# Side-chain swaps in a minibinder for methionine aminopeptidase

The target is methionine aminopeptidase from Metabacillus.

Target sequence: MKLLTFLENWYDANRKKHIEKMRLEGKCPICKGVGFETIATTYIGHTVECHSCNGTGLYTEWEKSNV

Starting binder: SSMIDAVLNVMDDPNDIANLVSNYGNVAIDEVRESGLPGADEAEKRIRDIAKDGRDLALQTDTPQAVARDAMTRIMAIAAEFN

Predicted complex (target, then binder):
């Protein structure tokens, strides 16, 4: 539990700075503008659309769900 | 993705990433020590070594997030034995 709480606190401390950087660059904060993610769970090199920005990589799409 | 991945995704500065690895290791060591379980002393040494090596490498690589992810995942696995 201490390890998870530590990570949550560290994340909160860095999250706002990261989101502001991504806003200035016009990029989705989750995928950093890529629009997709590589899944390593079942298939090596398999990609899926970034749900947070509906695959666009755009901050404005991410913003619709998160602000 | 895991919480480790979430934290590293919002970090870019190798010095901050190296500090994360070191501090994560310290928290894991405290957790292992507080458990009172057999093998805690050996686990502490393993965690300390992984954290030191991970911190040092994160400062000398183009891919500090990948280095940190590997180190922190190994540390988490060790600490999990003492929950």
């Amino acid at each position: 539990m201490k390890l998870l709480t530590f990570l949550e606190n560290w994340y909160d401390a860095n999250r706002k700075k990261h989101i502001e950087k991504m806003r200035l660059e016009g990029k989705c904060p989750i995928c950093k503008g890529v629009g997709f993610e590589t899944i390593a769970t079942t298939y090596i090199g398999h990609t899926v659309e970034c749900h947070s920005c509906n695959g666009t990589g755009l901050y404005t799409e991410w913003e619709k769900s998160n602000v | 993705s895991s919480m480790i991945d979430a934290v590293l995704n919002v970090m870019d500065d190798p010095n901050d990433i190296a500090n994360l690895v070191s501090n994560y290791g310290n928290v894991a060591i405290d957790e292992v020590r507080e458990s009172g379980l057999p093998g805690a002393d050996e686990a502490e040494k393993r965690i300390r070594d992984i954290a030191k090596d991970g911190r040092d490498l994160a400062l000398q690589t183009d891919t500090p997030q990948a280095v940190a992810r590997d180190a922190m995942t190994r540390i988490m696995a060790i600490a999990a034995e003492f929950n």

Every structure and binding effect described here was computed, and none was measured.

## The first helix and its loop

The first trial, D12N, scored level with the starting design in predicted binding. In the loop after the binder's first helix, D12 had formed salt bridges with the target's K21 and K32. Neutral asparagine only grazed those lysines and target H18, so the charge pairing appeared dispensable. The starting design remained the incumbent.

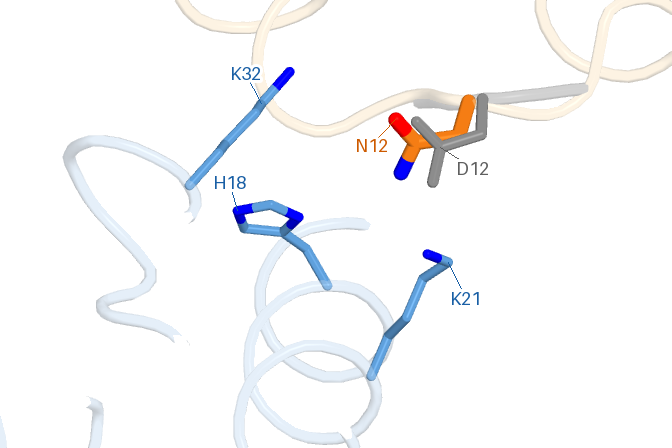
D12N beside target H18, K21 and K32, with the old side chain gray, the new one orange and target residues blue. Each close-up shows one of several predicted models, with close polar atoms joined by dashes; the discussion ignores those that don't recur across predictions.

The V7I variant was predicted to bind more weakly than the incumbent. Valine, on the binder's first helix, had rested against target L7, W10 and Y11. Isoleucine lost W10, and binder M3 lost target L4. The added carbon may have fitted awkwardly on a side chain that still branched next to the backbone.

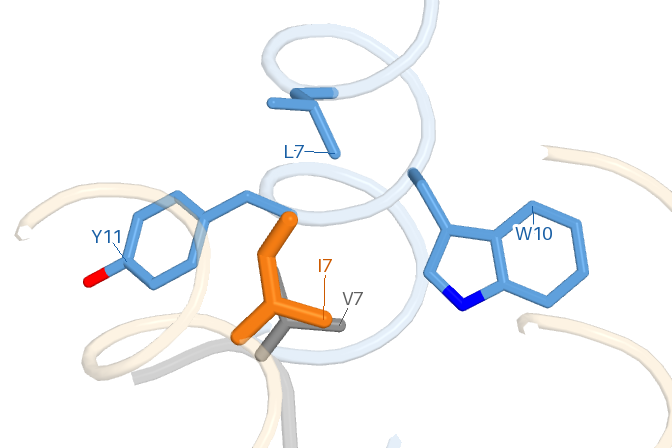
V7I with target L7, W10 and Y11.

For V7L, the computed outcome was positive for binding. Leucine kept target W10 and Y11 and traded target L7 for N14, while binder I4 picked up the contact with target L7. Leucine is an isomer of isoleucine that branches farther out, which suggests that shape mattered more than size here. V7L became the incumbent.

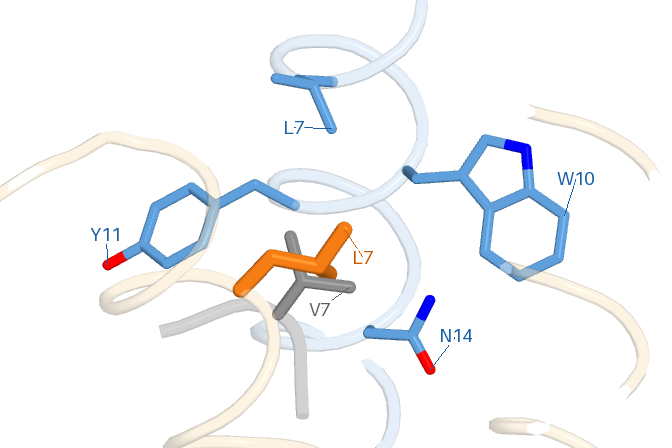
V7L with target L7, W10, Y11 and N14.

## Around the target's F6, W10 and Y11

When N23Q was modeled, the complex was about as stable as before. On the binder's second helix, N23 had touched target F6 and W10, whereas the longer glutamine touched only F6. Binder D12 also lost its salt bridge to target K32. Neither loss seemed to count for much, and the incumbent stayed.

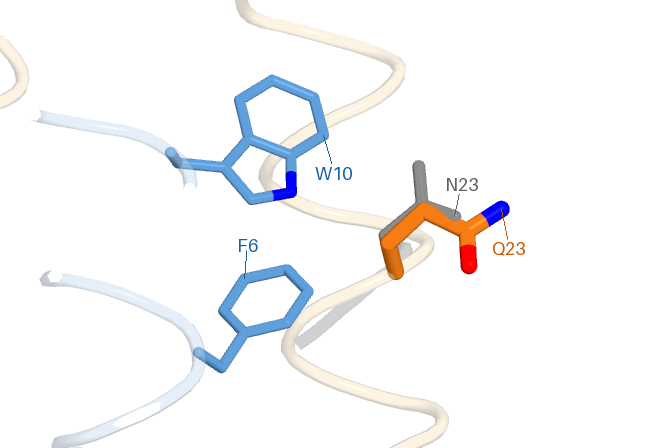
N23Q with target F6 and W10.

L20N sharply impaired predicted binding. Leucine, on the binder's second helix, had lain against target F6 and W10, and asparagine still reached both, so the contacts alone did not explain the drop. A likely reason was chemical: an amide pressed against aromatic rings gives up hydrogen bonds to water and buries less nonpolar surface than leucine.

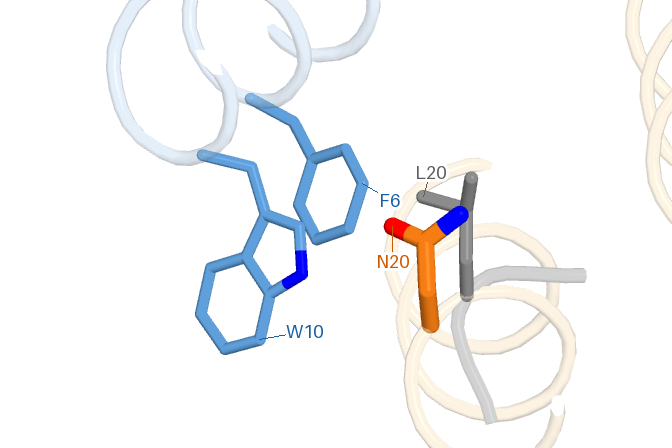
L20N with target F6 and W10.

With V10A, binding fell steeply in the model. Valine, at the end of the binder's first helix, had nestled against target Y11, N14 and R15. The alanine variant could not be placed reliably on the target, leaving no new contacts to read. A lone methyl group was probably too small to fill this spot.

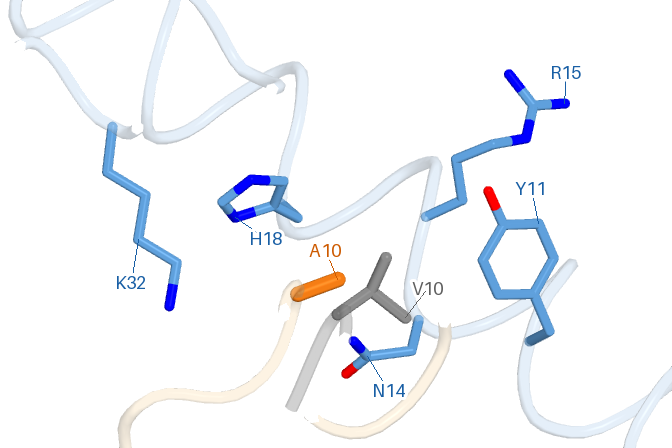
V10A with target Y11, N14, R15, H18 and K32.

Scoring placed V10L+N19I+N23Q above the incumbent in predicted binding. Binder L10 kept valine's partners and extended to target H18. On the second helix, I19 settled against target W10, which asparagine had only brushed. Q23 again touched F6 without W10, and binder D12 again lost target K32.

Since N23Q alone had changed little, the added nonpolar surface at positions 10 and 19 was a plausible source of the gain, though neither swap was tested separately. All three were carried forward into the new incumbent.

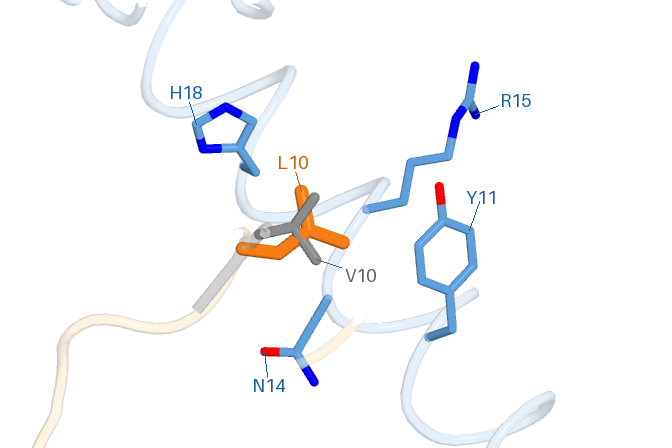
V10L with target Y11, N14, R15 and H18.

The L20F+V27Y+E34A variant was expected to bind far more weakly than the incumbent. Along the binder's second helix, L20 had met target F6 and W10, V27 had met K2, L3 and F6, and E34 had formed a salt bridge with K2. No dependable arrangement emerged for the variant. The larger rings may have crowded the interface, or the lost charge may have mattered, but the blame could not be divided.

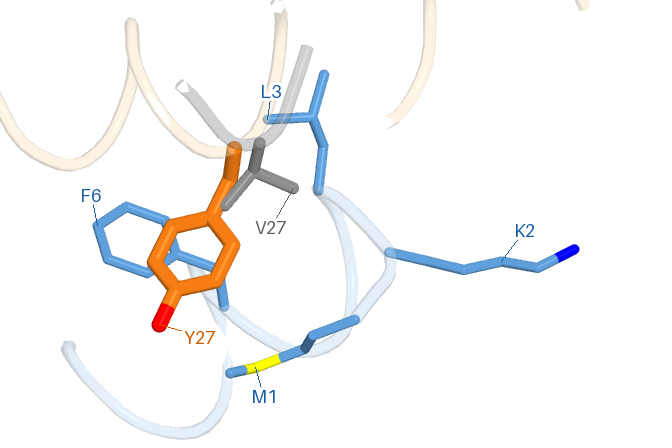
V27Y with target M1, K2, L3 and F6.

The computed effect of M11L on binding was negative. In the binder's loop, leucine touched target W10 and N14 just as methionine had, and binder Q23 gained a hydrogen bond to W10. However, binder I4 lost target L7, and binder L7 lost target N14. Replacing flexible methionine with a branched side chain may have nudged the first helix out of place.

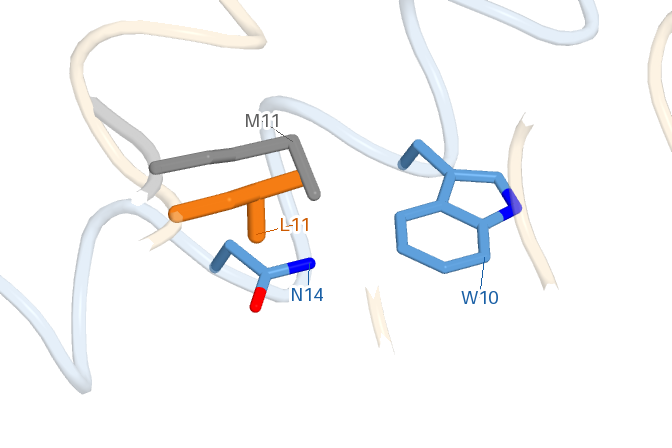
M11L with target W10 and N14.

When L20A was modeled, the complex was destabilized. Alanine kept target W10 but no longer reached F6. Binder L7 also lost target Y11, and binder V27 lost F6. The penalty was milder than with asparagine, hinting that a gap here cost less than a polar group did.

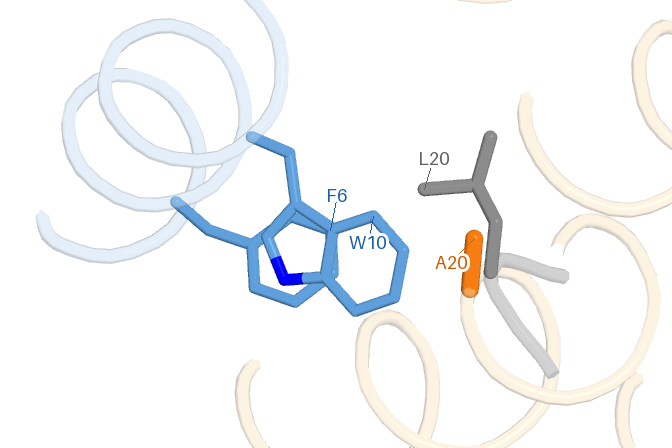
L20A with target F6 and W10.

## Along the target's N-terminal helix

Y24F left predicted binding about where it was. Phenylalanine, on the binder's second helix, covered the same target L3, F6 and L7 as tyrosine, although binder E31 slipped away from L3. The ring seemed to supply what this nonpolar patch needed, with little help from the hydroxyl. The incumbent kept Y24.

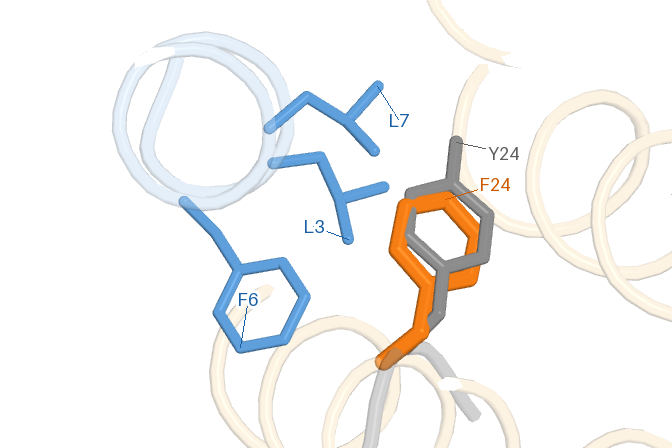
Y24F with target L3, F6 and L7.

With L10Q+M11I+E31Q, modeled binding dropped. Binder Q10 made a hydrogen bond to the backbone of target Y11 and stayed against Y11, R15 and H18, but lost N14. Binder I11 kept W10 and also lost N14, as did binder L7. On the second helix, E31 had contacted target K2 and L3 and hydrogen-bonded to their backbone, whereas Q31 merely skimmed L3.

Elsewhere, binder M3 regained target L4, N9 bonded to the backbone of target I30, and D12 recovered its salt bridge with target K32. These gains evidently fell short. Looser packing around N14 was one possible cause, but no single swap could be held responsible.

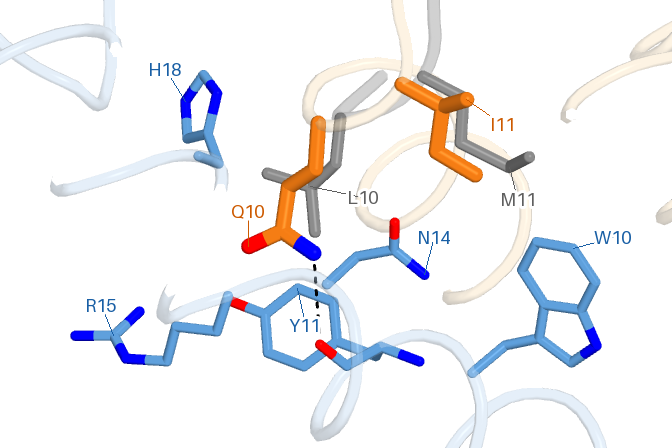
L10Q and M11I with target W10, Y11, N14, R15 and H18.

Scoring put L20K far below the incumbent in predicted binding. Where leucine had sat against target F6 and W10, lysine introduced a positive charge, and the model found no convincing way to seat the binder. Lysine can pair favorably with aromatic rings, but here the cost of taking its charge out of water probably dominated.

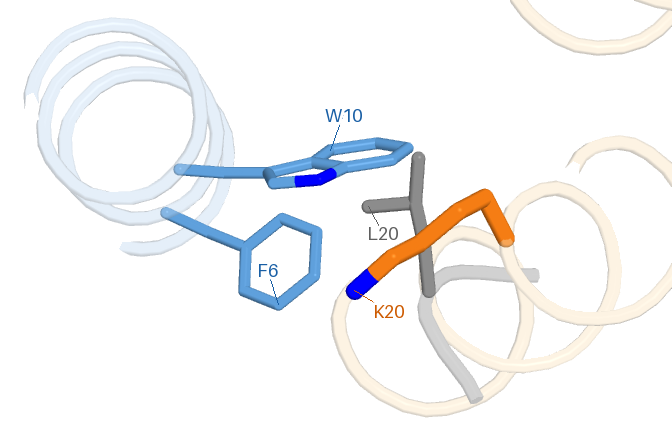
L20K with target F6 and W10.

The E31N variant and the incumbent were predicted to bind about equally. The shorter asparagine still touched target K2 but gave up L3 and glutamate's hydrogen bonds to the backbone of both. Those bonds, near the target's N-terminus, may have been little better than bonds to water. E31 was retained.

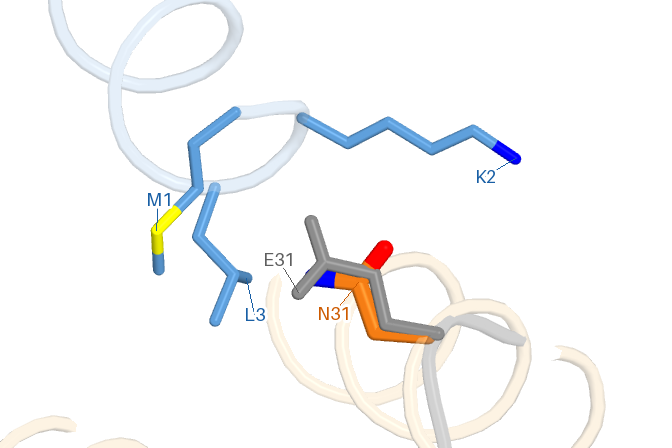
E31N with target M1, K2 and L3.

## The rim and the aromatic center

For N9R, the computed outcome was essentially flat for binding. Binder N9, on the first helix, had hydrogen-bonded through its own backbone to K32 in a target loop. Arginine preserved that bond, which needs no particular side chain, and added no new contact. The swap was not kept.

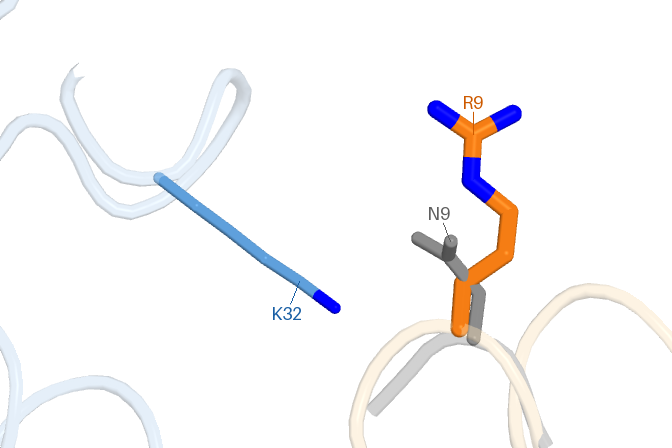
N9R with target K32.

When D16Q was modeled, the stability of the complex hardly changed. Early in the binder's second helix, D16 had formed a salt bridge with target K17. Glutamine gave this up and made only glancing contact with target W10. As at binder position 12, the charge pair seemed optional, and the incumbent stood.

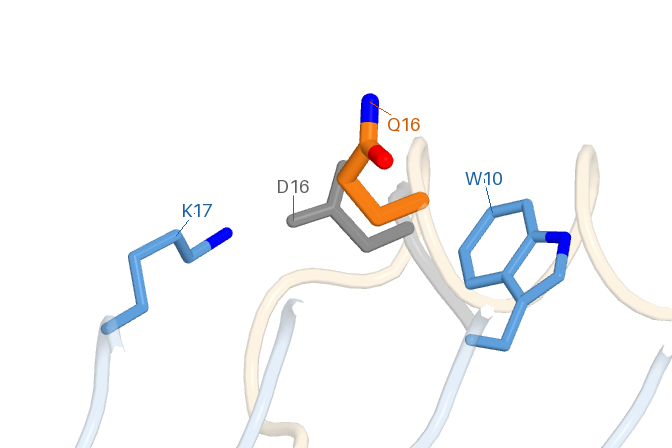
D16Q with target W10 and K17.

L20E severely weakened predicted binding. A carboxylate replaced the leucine that had faced target F6 and W10, and the variant had no trustworthy bound structure. With both charges and a neutral amide all faring very poorly, the simplest reading was that this site needed a nonpolar side chain.

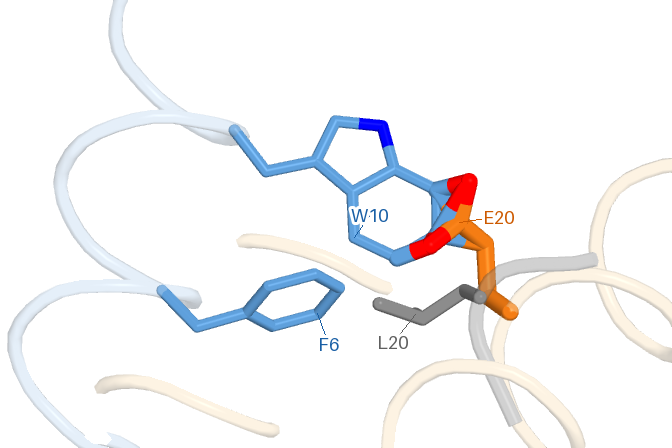
L20E with target F6 and W10.

With L7R, binding plunged in the model. Binder L7 had fitted against target W10, Y11 and N14, and the placement of the arginine variant was too uncertain to interpret. A long, charged side chain was presumably hard to accommodate in a site that had distinguished even leucine from isoleucine.

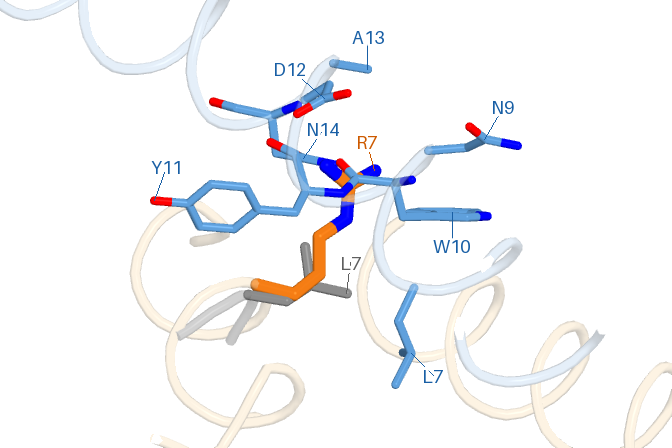
L7R laid onto the earlier design's pose, with target residues including L7, W10, Y11 and N14.

Scoring placed N9Y above the incumbent in predicted binding. Tyrosine kept the binder's backbone hydrogen bond to target K32, lay against that lysine, and added a hydrogen bond to the backbone of target I30. Its ring probably offered the lysine's carbon chain a surface that neither asparagine nor arginine had supplied. N9Y became the incumbent.

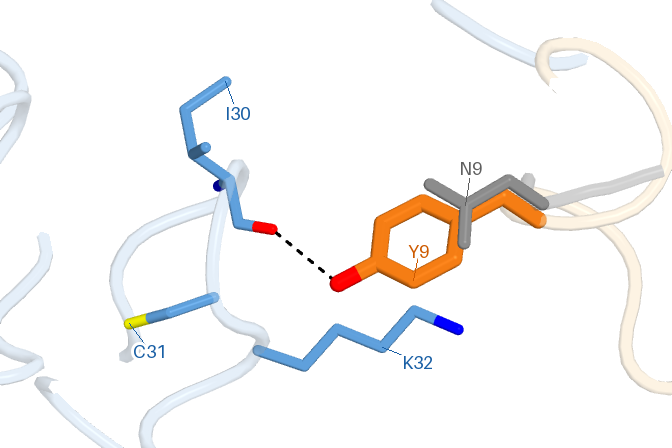
N9Y with target I30, C31 and K32.

## What this target wants from a binder

The best design overall carried V7L+N9Y+V10L+N19I+N23Q. It was predicted to bind far better than the starting design, with a confidently modeled interface.

Final binder: SSMIDALLYLMDDPNDIAILVSQYGNVAIDEVRESGLPGADEAEKRIRDIAKDGRDLALQTDTPQAVARDAMTRIMAIAAEFN

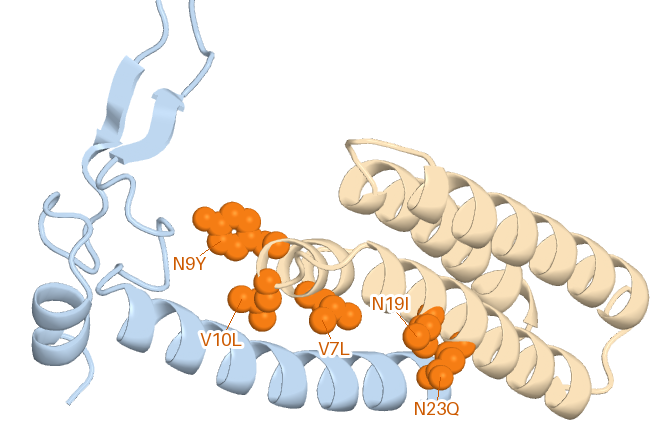
The whole final complex, with the target pale blue, the binder pale orange and side chains that differ from the start as orange spheres.

The predictions favor well-fitted nonpolar side chains around the target's F6, W10 and Y11, with binder positions 7, 10 and 20 appearing to carry the interface. Leucine was preferred at 7 and 20, and methionine over leucine at 11. Position 10 needed more than alanine, and leucine there did well in combination with I19 and Q23. At 24, either tyrosine or phenylalanine suited target L3, F6 and L7. At 9, tyrosine improved the fit to the target's I30 and K32.

The predictions argue against polar or charged residues at binder position 20, arginine or isoleucine at 7, and shrinking 10 or 20 to alanine. Enlarging 20 and 27 to aromatics also calls for caution, though it was tried only together with E34A. The polar swaps tested individually at 12, 16, 23 and 31 made little computed difference, so close nonpolar packing looks like a higher priority than preserving those residues' salt bridges or hydrogen bonds.